Substitutions in a minibinder against an EVE domain-containing protein

Target, an EVE domain-containing protein from Chloroflexota: MPRNYWMVVTSLENHRITCRNDFSVQGFRESLRKRVERMEVGDRMLFYLSPEQQFPASATVTSTFFIDHTEIWVPRSGQEVYPYRVHIEQVALLKEEEFLDAREIGPRMEYVKKWTPELWPLAFFGDLHLIPKKDFALIEDEMKKAESFK

Starting binder, 81 residues: MTDEEIAEMQRAILAEHRAAETPEEGQRLILQVYQALQAAEEAGEPEKVVEGIREVAGDMVFLYNFHEFGFDMEEAQRLVQ

Structure prediction before any mutation:
Amino acid sequence: MPRNYWMVVTSLENHRITCRNDFSVQGFRESLRKRVERMEVGDRMLFYLSPEQQFPASATVTSTFFIDHTEIWVPRSGQEVYPYRVHIEQVALLKEEEFLDAREIGPRMEYVKKWTPELWPLAFFGDLHLIPKKDFALIEDEMKKAESFK
Amino acid sequence: MTDEEIAEMQRAILAEHRAAETPEEGQRLILQVYQALQAAEEAGEPEKVVEGIREVAGDMVFLYNFHEFGFDMEEAQRLVQ
């Protein structure tokens, strides 16, 4: 069984790049090294887009971390290449018109409920978080419903 | 600011966050740092400084949410150091 449920905050531009790279690798900046080193095969990922406030995809971690300096993603700043990486495999992957709106579903998450109503978007600030299994399942189940209604 | 000065700022902010006695205080501290980030961006501060503030704000959110979900806080602190 998966041990940890990660939420990966990224941009729409980098999400599109991950999609074009067969949704096979996720990279992280050096400051997140210790979190990435904690990832194990079978861990899960929920992707979140900032600033759009949308959930586009979910994945499973298929390797322990590795270091790779090949340029794949666009850095937020500087010449960062996101060298701390894991292999992943998509599970749910929505079309852009079907991305889940976090303003609608986010308030149903236990992850969000402890934030005051006007501050709840801050729950999603940062690059890499852990979330409860229950919240991961809530969002992924809604993604699968949206995917199957094609 | 130098790399060392930025790291000292981050450590001071995280120490203040750890000292928060209530969830409400923790949220308030995160908002203050987030507002400092916005101010630094608007002022055109050096990219390194802006990213240093962004990093620590994200670490505060990670720790705040981690603590509130019953995960081992000692482990969480190691993940942001």

The target site combined nonpolar and aromatic residues (Tyr111, Trp115, Leu119, Leu122, Phe125, Leu130, Pro132) with basic ones (Arg29, Lys34, Arg35, Arg38, Arg76, Lys114). The binder's second helix lay against the stretch from Lys114 to Phe125, its third ran across the site, and its fourth met Arg35 and Arg38. All structures and outcomes described here were computed, and none was measured. Each design was made from and compared with the reference, meaning the best design up to that point. All substitutions were in the binder.

Design 1. G58A with F66A was predicted to come out ahead of the starting binder. In the third helix, Gly58 had only grazed the target's Phe125, Gly126 and His129, whereas Ala58 rested against Phe125. Ala66 gave up the contact that Phe66 had made with the target's Leu130. Alanine favors a helix more than glycine does, and its methyl group may have improved the fit against Phe125, but neither substitution was tried alone. Both were carried forward in the new reference.

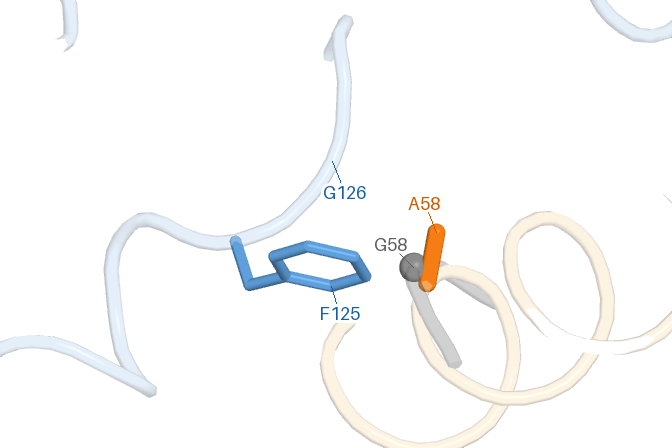
G58A beside the target's Phe125 and Gly126, with the old side chain in gray, the new one in orange and target residues in blue. Each close-up shows one of several predicted models, with close polar atoms joined by dashes; a bond that most other predictions lack is treated as absent in the text.

Design 2. In terms of predicted binding, Q27D with E68Y made the binder far inferior to the reference. Gln27, in the second helix, had hydrogen-bonded to the target backbone at Lys114 and Thr116. Asp27 bonded to Thr116 and touched Trp115 and Leu119, but lost the Lys114 bond. Tyr68, in the third helix, lay against Lys114 as Glu68 had, without the complementary charge. The binder's Tyr64 and Phe69 also lost contacts with that lysine. Aspartate is shorter than glutamine and lacks its hydrogen-bond donor, so a disrupted network around Lys114 was a plausible cause, though either substitution could have contributed.

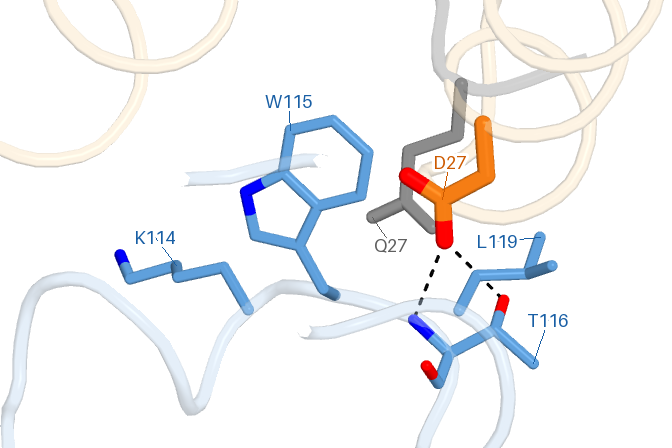
Q27D with the target's Lys114, Trp115, Thr116 and Leu119.

Design 3. Y34S versus the reference: about equivalent in predicted binding. Tyr34, in the second helix, had covered the target's Leu122 and Phe125, while the small Ser34 only brushed Leu122. The binder's Gln81 gained a contact with the target's Lys34. The ring at binder position 34 appeared dispensable, perhaps because other residues still covered Phe125.

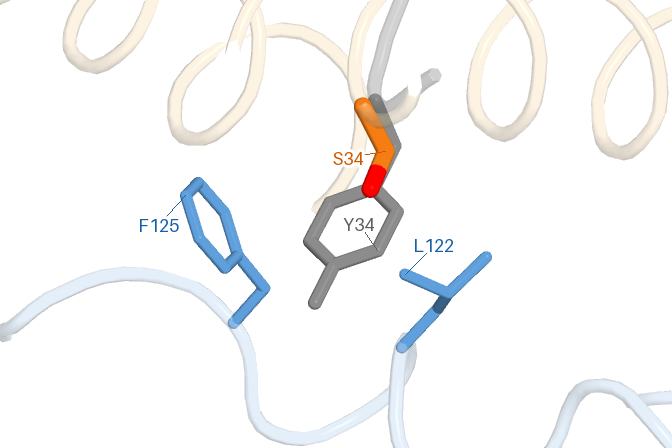
Y34S near the target's Leu122 and Phe125.

Design 4. Carrying Y34T and F62H, the binder was expected to attach less firmly. Thr34 kept the contacts with the target's Leu122 and Phe125. In the third helix, Phe62 had lain against the target's Arg35, His129 and Leu130, but His62 retained only Arg35, and the binder's Phe69 left Pro132. Since serine had been tolerated at 34, suspicion fell on the polar histidine beside Leu130, although the pair did not isolate it.

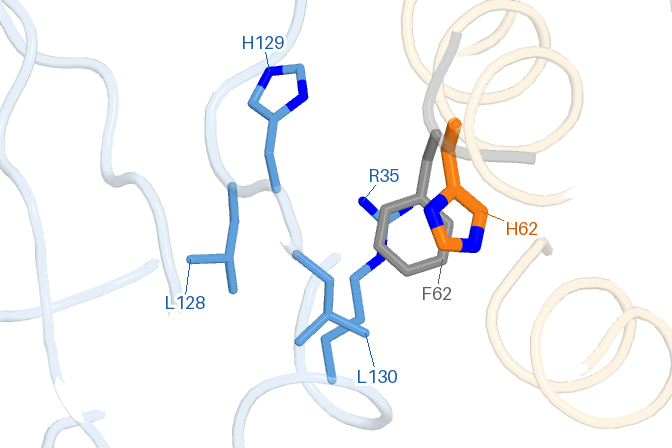
F62H with the target's Arg35, Leu128, His129 and Leu130.

Design 5. Our calculations indicated that E47H with Q81D was roughly neutral toward complex formation. His47, in the third helix, hydrogen-bonded to the target's Ser77 just as Glu47 had, so that bond did not need a negative charge. At the binder's C-terminus, Asp81 lost the backbone hydrogen bond from Gln81 to the target's Lys34, at no evident net cost.

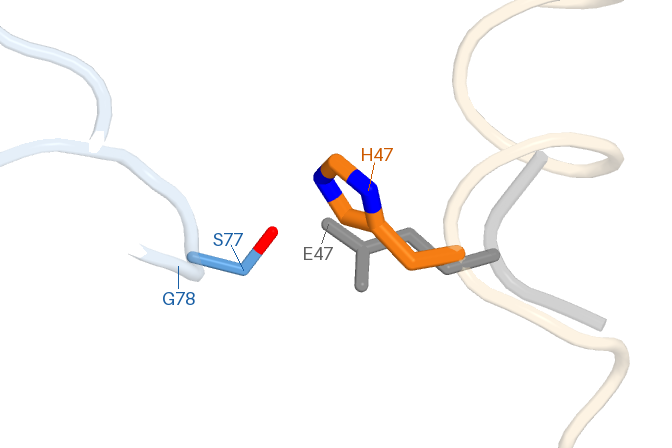
E47H beside the target's Ser77 and Gly78.

Design 6. If tested, E75M with R78E should come out about level with the reference, according to the prediction. Both positions lay in the fourth helix. Met75 exchanged the salt bridge between Glu75 and the target's Arg38 for nonpolar contact with Arg38 and Leu130, which may have been an even trade. Glu78, like Arg78, hardly reached the target's Lys34. The binder's Glu51 also lost a salt bridge to Arg29.

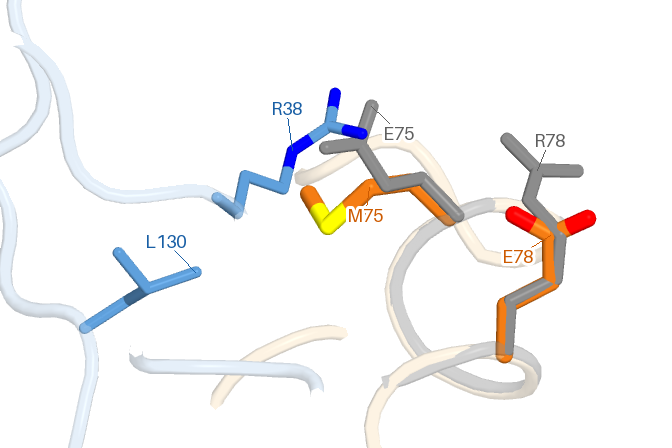
E75M and R78E, with the target's Arg38 and Leu130.

Design 7. For binding the target, Y34L left the binder on par with the reference in the model. Leu34 met the target's Leu122 and Phe125 as tyrosine had, and the binder's Val61 gained contact with Phe125. An aliphatic side chain suited this nonpolar patch but offered no clear advantage.

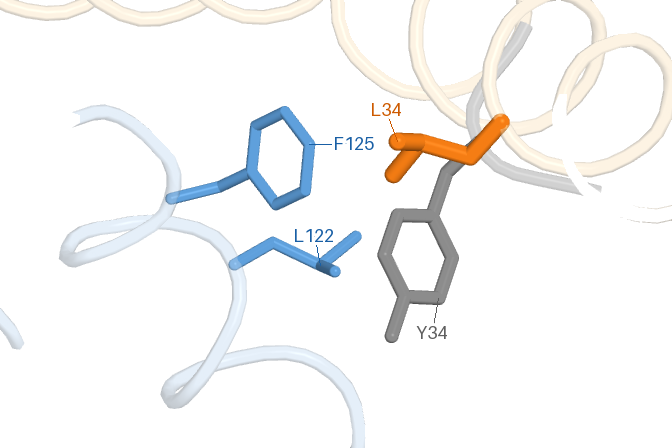
Y34L next to the target's Leu122 and Phe125.

Design 8. E51T with N65G versus the reference: much the same computed binding, despite several lost polar contacts in the third helix. Glu51 had formed salt bridges with the target's Arg29 and Arg76, and Thr51 made no lasting contact. Asn65 had hydrogen-bonded to Tyr111, Trp115 and the backbone of Ala123, while Gly65 only skimmed Tyr111. The binder's Val61 regained contact with His129. Polar bonds may add little once the cost of displacing water is paid, but the contacts alone did not explain the tolerance.

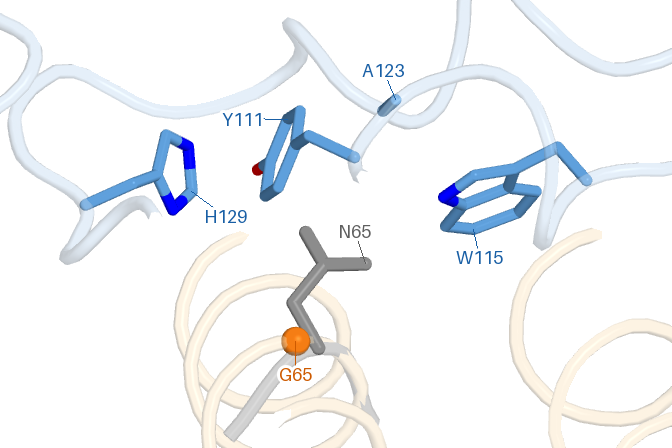
N65G with the target's Tyr111, Trp115, Ala123 and His129.

Design 9. With A58M and Y64H, the binder was predicted to attach with about equal firmness. Met58 kept the contact with the target's Phe125 and extended to Gly126, while the binder's Arg54 lost its contact with Phe125. His64, further along the third helix, stayed against Trp115 but lost the hydrogen bond that Tyr64 had made to the Lys114 backbone. Position 58 had room for a longer side chain, and gains and losses may have cancelled.

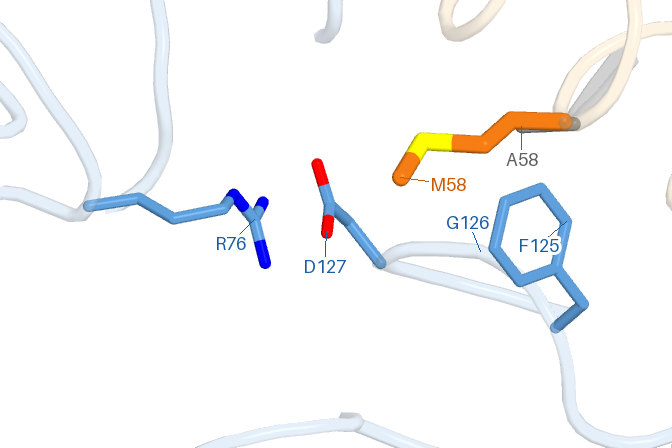
A58M with the target's Arg76, Phe125, Gly126 and Asp127.

Design 10. Our calculations indicated that V80K disfavored complex formation. Val80, in the fourth helix, had been only marginally in touch with the target's Arg35, and Lys80 made no stable contact. The effects appeared elsewhere: the binder's Phe62 left His129 and Leu130, Glu51 lost Arg29, and Phe71 and Met73 gained contacts. A positive charge near the target's Lys34, Arg35 and Arg38 may have shifted the binder, although no direct repulsive contact was seen.

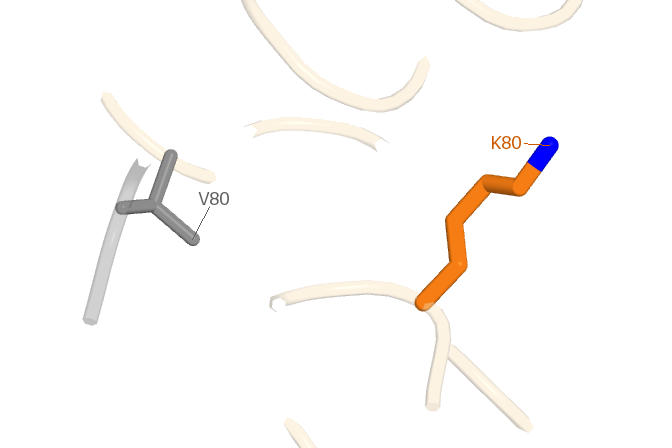
V80K, with the old binder laid onto the new pose and no target residue close enough to be drawn.

Design 11. Put to the test, F69N would be expected to come out ahead of the reference. Phe69, late in the third helix, had lain against the target's Glu110, Tyr111, Lys114 and Pro132. Asn69 kept Pro132 and formed a hydrogen bond to Lys114. The binder's Val61 gained contacts with Phe125 and His129, and Tyr64 with Lys114. A small amide probably suited this partly charged edge better than a bulky ring and let the helix settle. F69N joined G58A and F66A in the reference.

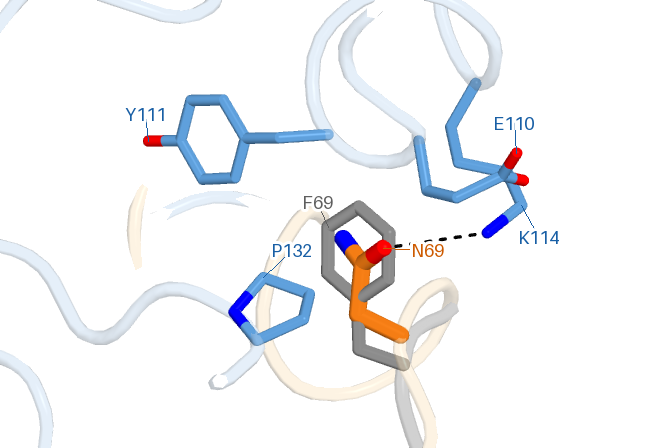
F69N with the target's Glu110, Tyr111, Lys114 and Pro132.

Design 12. In modelled binding, L31V with F62L was on par with the new reference. Val31, in the second helix, kept the target's Leu119 but no longer reached Leu122. Leu62 retained Arg35 and lost His129 and Leu130, while the binder's Asn69 and Leu79 gained contacts with Tyr111 and Arg35, respectively. His62 had lost the same contacts in design 4, so their loss alone was unlikely to explain that earlier decline. Keeping position 62 nonpolar may have mattered more.

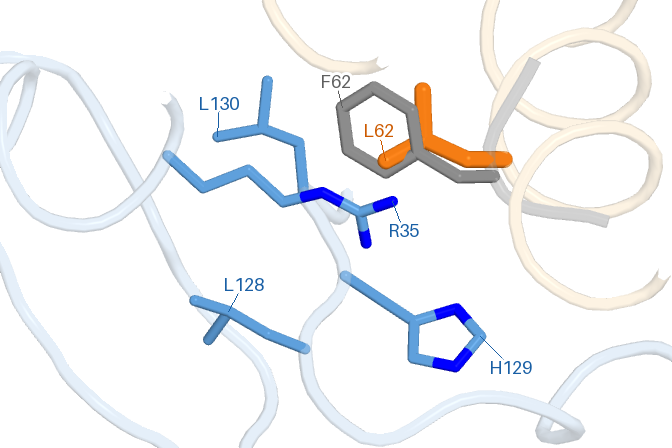
F62L with the target's Arg35, Leu128, His129 and Leu130.

Design 13. Y34F with E47N versus the reference: weaker predicted binding. Phe34 still lay against the target's Leu122 and Phe125, and Asn47 still hydrogen-bonded to Ser77, so the substituted positions offered no explanation. The binder's Val61 lost Phe125 and His129, suggesting a small shift that could not be assigned to either substitution.

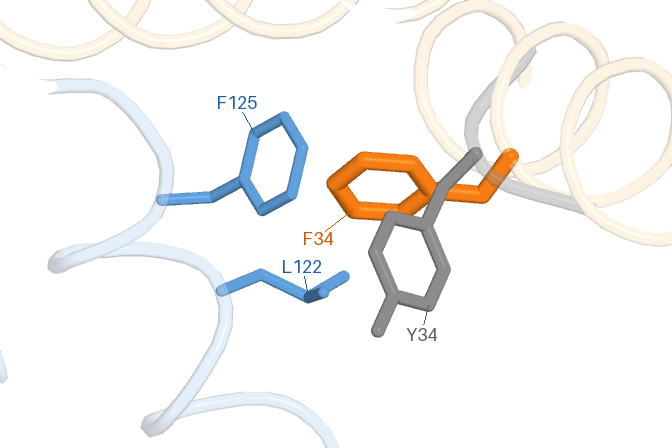
Y34F beside the target's Leu122 and Phe125.

Design 14. Carrying Y34L and E47D, the binder was computed to hold the target about as firmly as the reference. Leu34 again preserved the contacts with the target's Leu122 and Phe125. The shorter Asp47 lost the hydrogen bond to Ser77, and the binder's Tyr64 no longer leaned on Lys114. The Ser77 bond therefore seemed to contribute little.

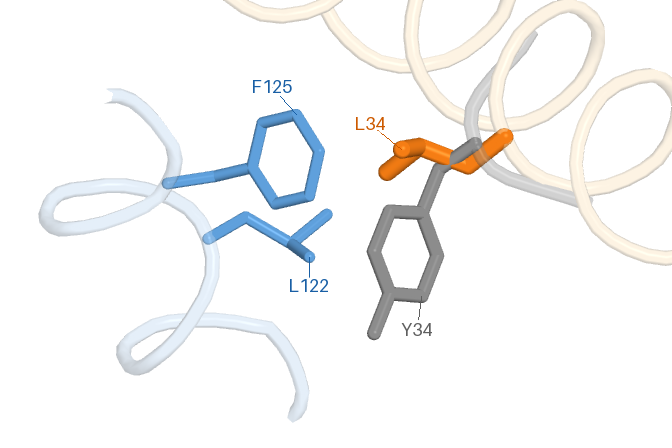
Y34L with the target's Leu122 and Phe125.

Design 15. The calculations suggested that Y34H with R78W had little effect on complex formation. His34 maintained contact with the target's Leu122 and Phe125. Trp78 lay against the target's Lys34, which Arg78 had scarcely reached, while the binder's Glu55 lost Ser31. The added bulk at this margin brought no net benefit.

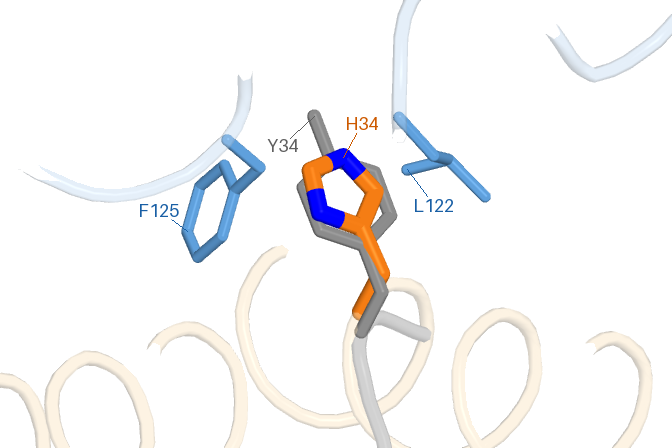
Y34H near the target's Leu122 and Phe125.

Design 16. If tested, G26R would be predicted to finish roughly level with the reference. Neither Gly26 nor Arg26, in the second helix, made sustained contact with the target, which probably explained why such a change in size and charge was tolerated.

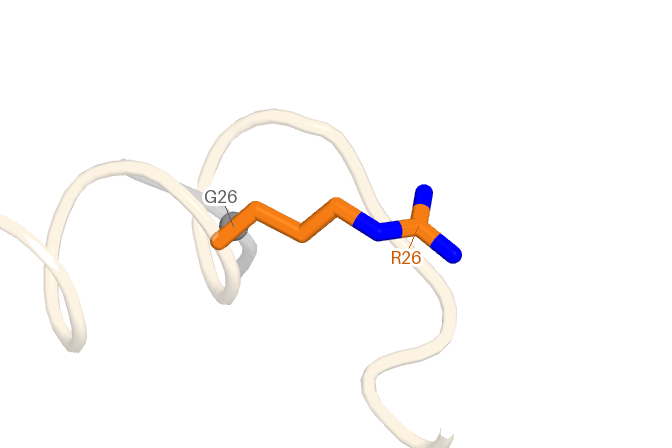
G26R, with no target residue close enough to be drawn.

Design 17. In terms of expected binding, D59P made the binder inferior to the reference. Asp59, in the third helix, had formed a salt bridge with the target's Arg35, and Pro59 made no persistent contact. The binder's Glu55, Val61 and Tyr64 also lost contacts with Ser31, Trp115 and Lys114, respectively. Proline both removes the charge and interrupts helical hydrogen bonding, and either effect could have caused the decline.

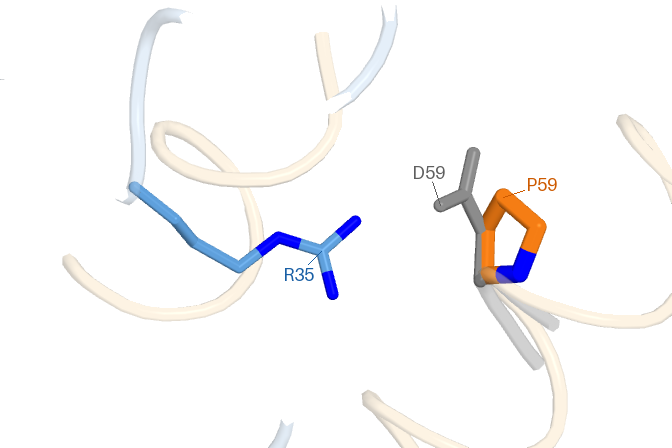
D59P beside the target's Arg35.

Design 11, carrying G58A, F66A and F69N, was the best overall. It was predicted to bind better than the starting binder, and its interface was modelled with confidence.

Final binder: MTDEEIAEMQRAILAEHRAAETPEEGQRLILQVYQALQAAEEAGEPEKVVEGIREVAADMVFLYNAHENGFDMEEAQRLVQ

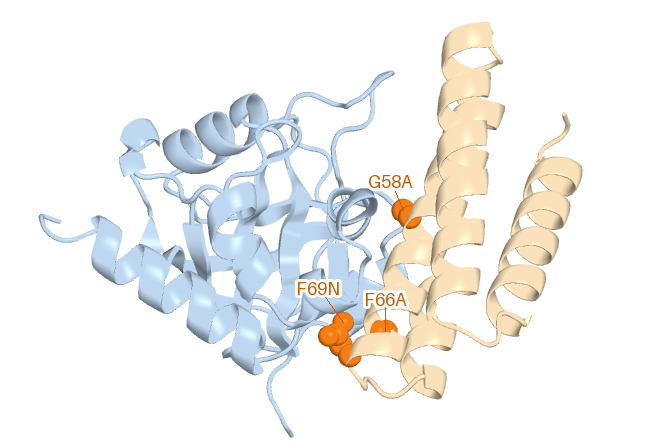
The final complex, with the target in pale blue, the binder in pale orange and the side chains that differ from the start as orange spheres.

The predictions favored a binder that covered the target's Trp115 and Phe125 with nonpolar side chains and met Lys114 with polar ones. Binder residues Ile30, Leu37, Ala57 and Val61 supplied much of that cover, though they were never varied. Alanine at 58 was favored together with alanine at 66. Near the target's Lys114, the predictions favored asparagine over phenylalanine at 69, and keeping Gln27 and Glu68, whose joint replacement caused the largest predicted loss. Near Arg35, they favored keeping Asp59 and a nonpolar residue at 62.

Binder positions 26, 34, 47, 51, 65, 75, 78 and 81 each accepted quite different side chains in at least one design, so a visible contact was not necessarily an important one. The predictions argued against proline at 59 in the third helix, lysine at 80 near the target's basic patch, and the pairs Q27D with E68Y, Y34T with F62H, and Y34F with E47N.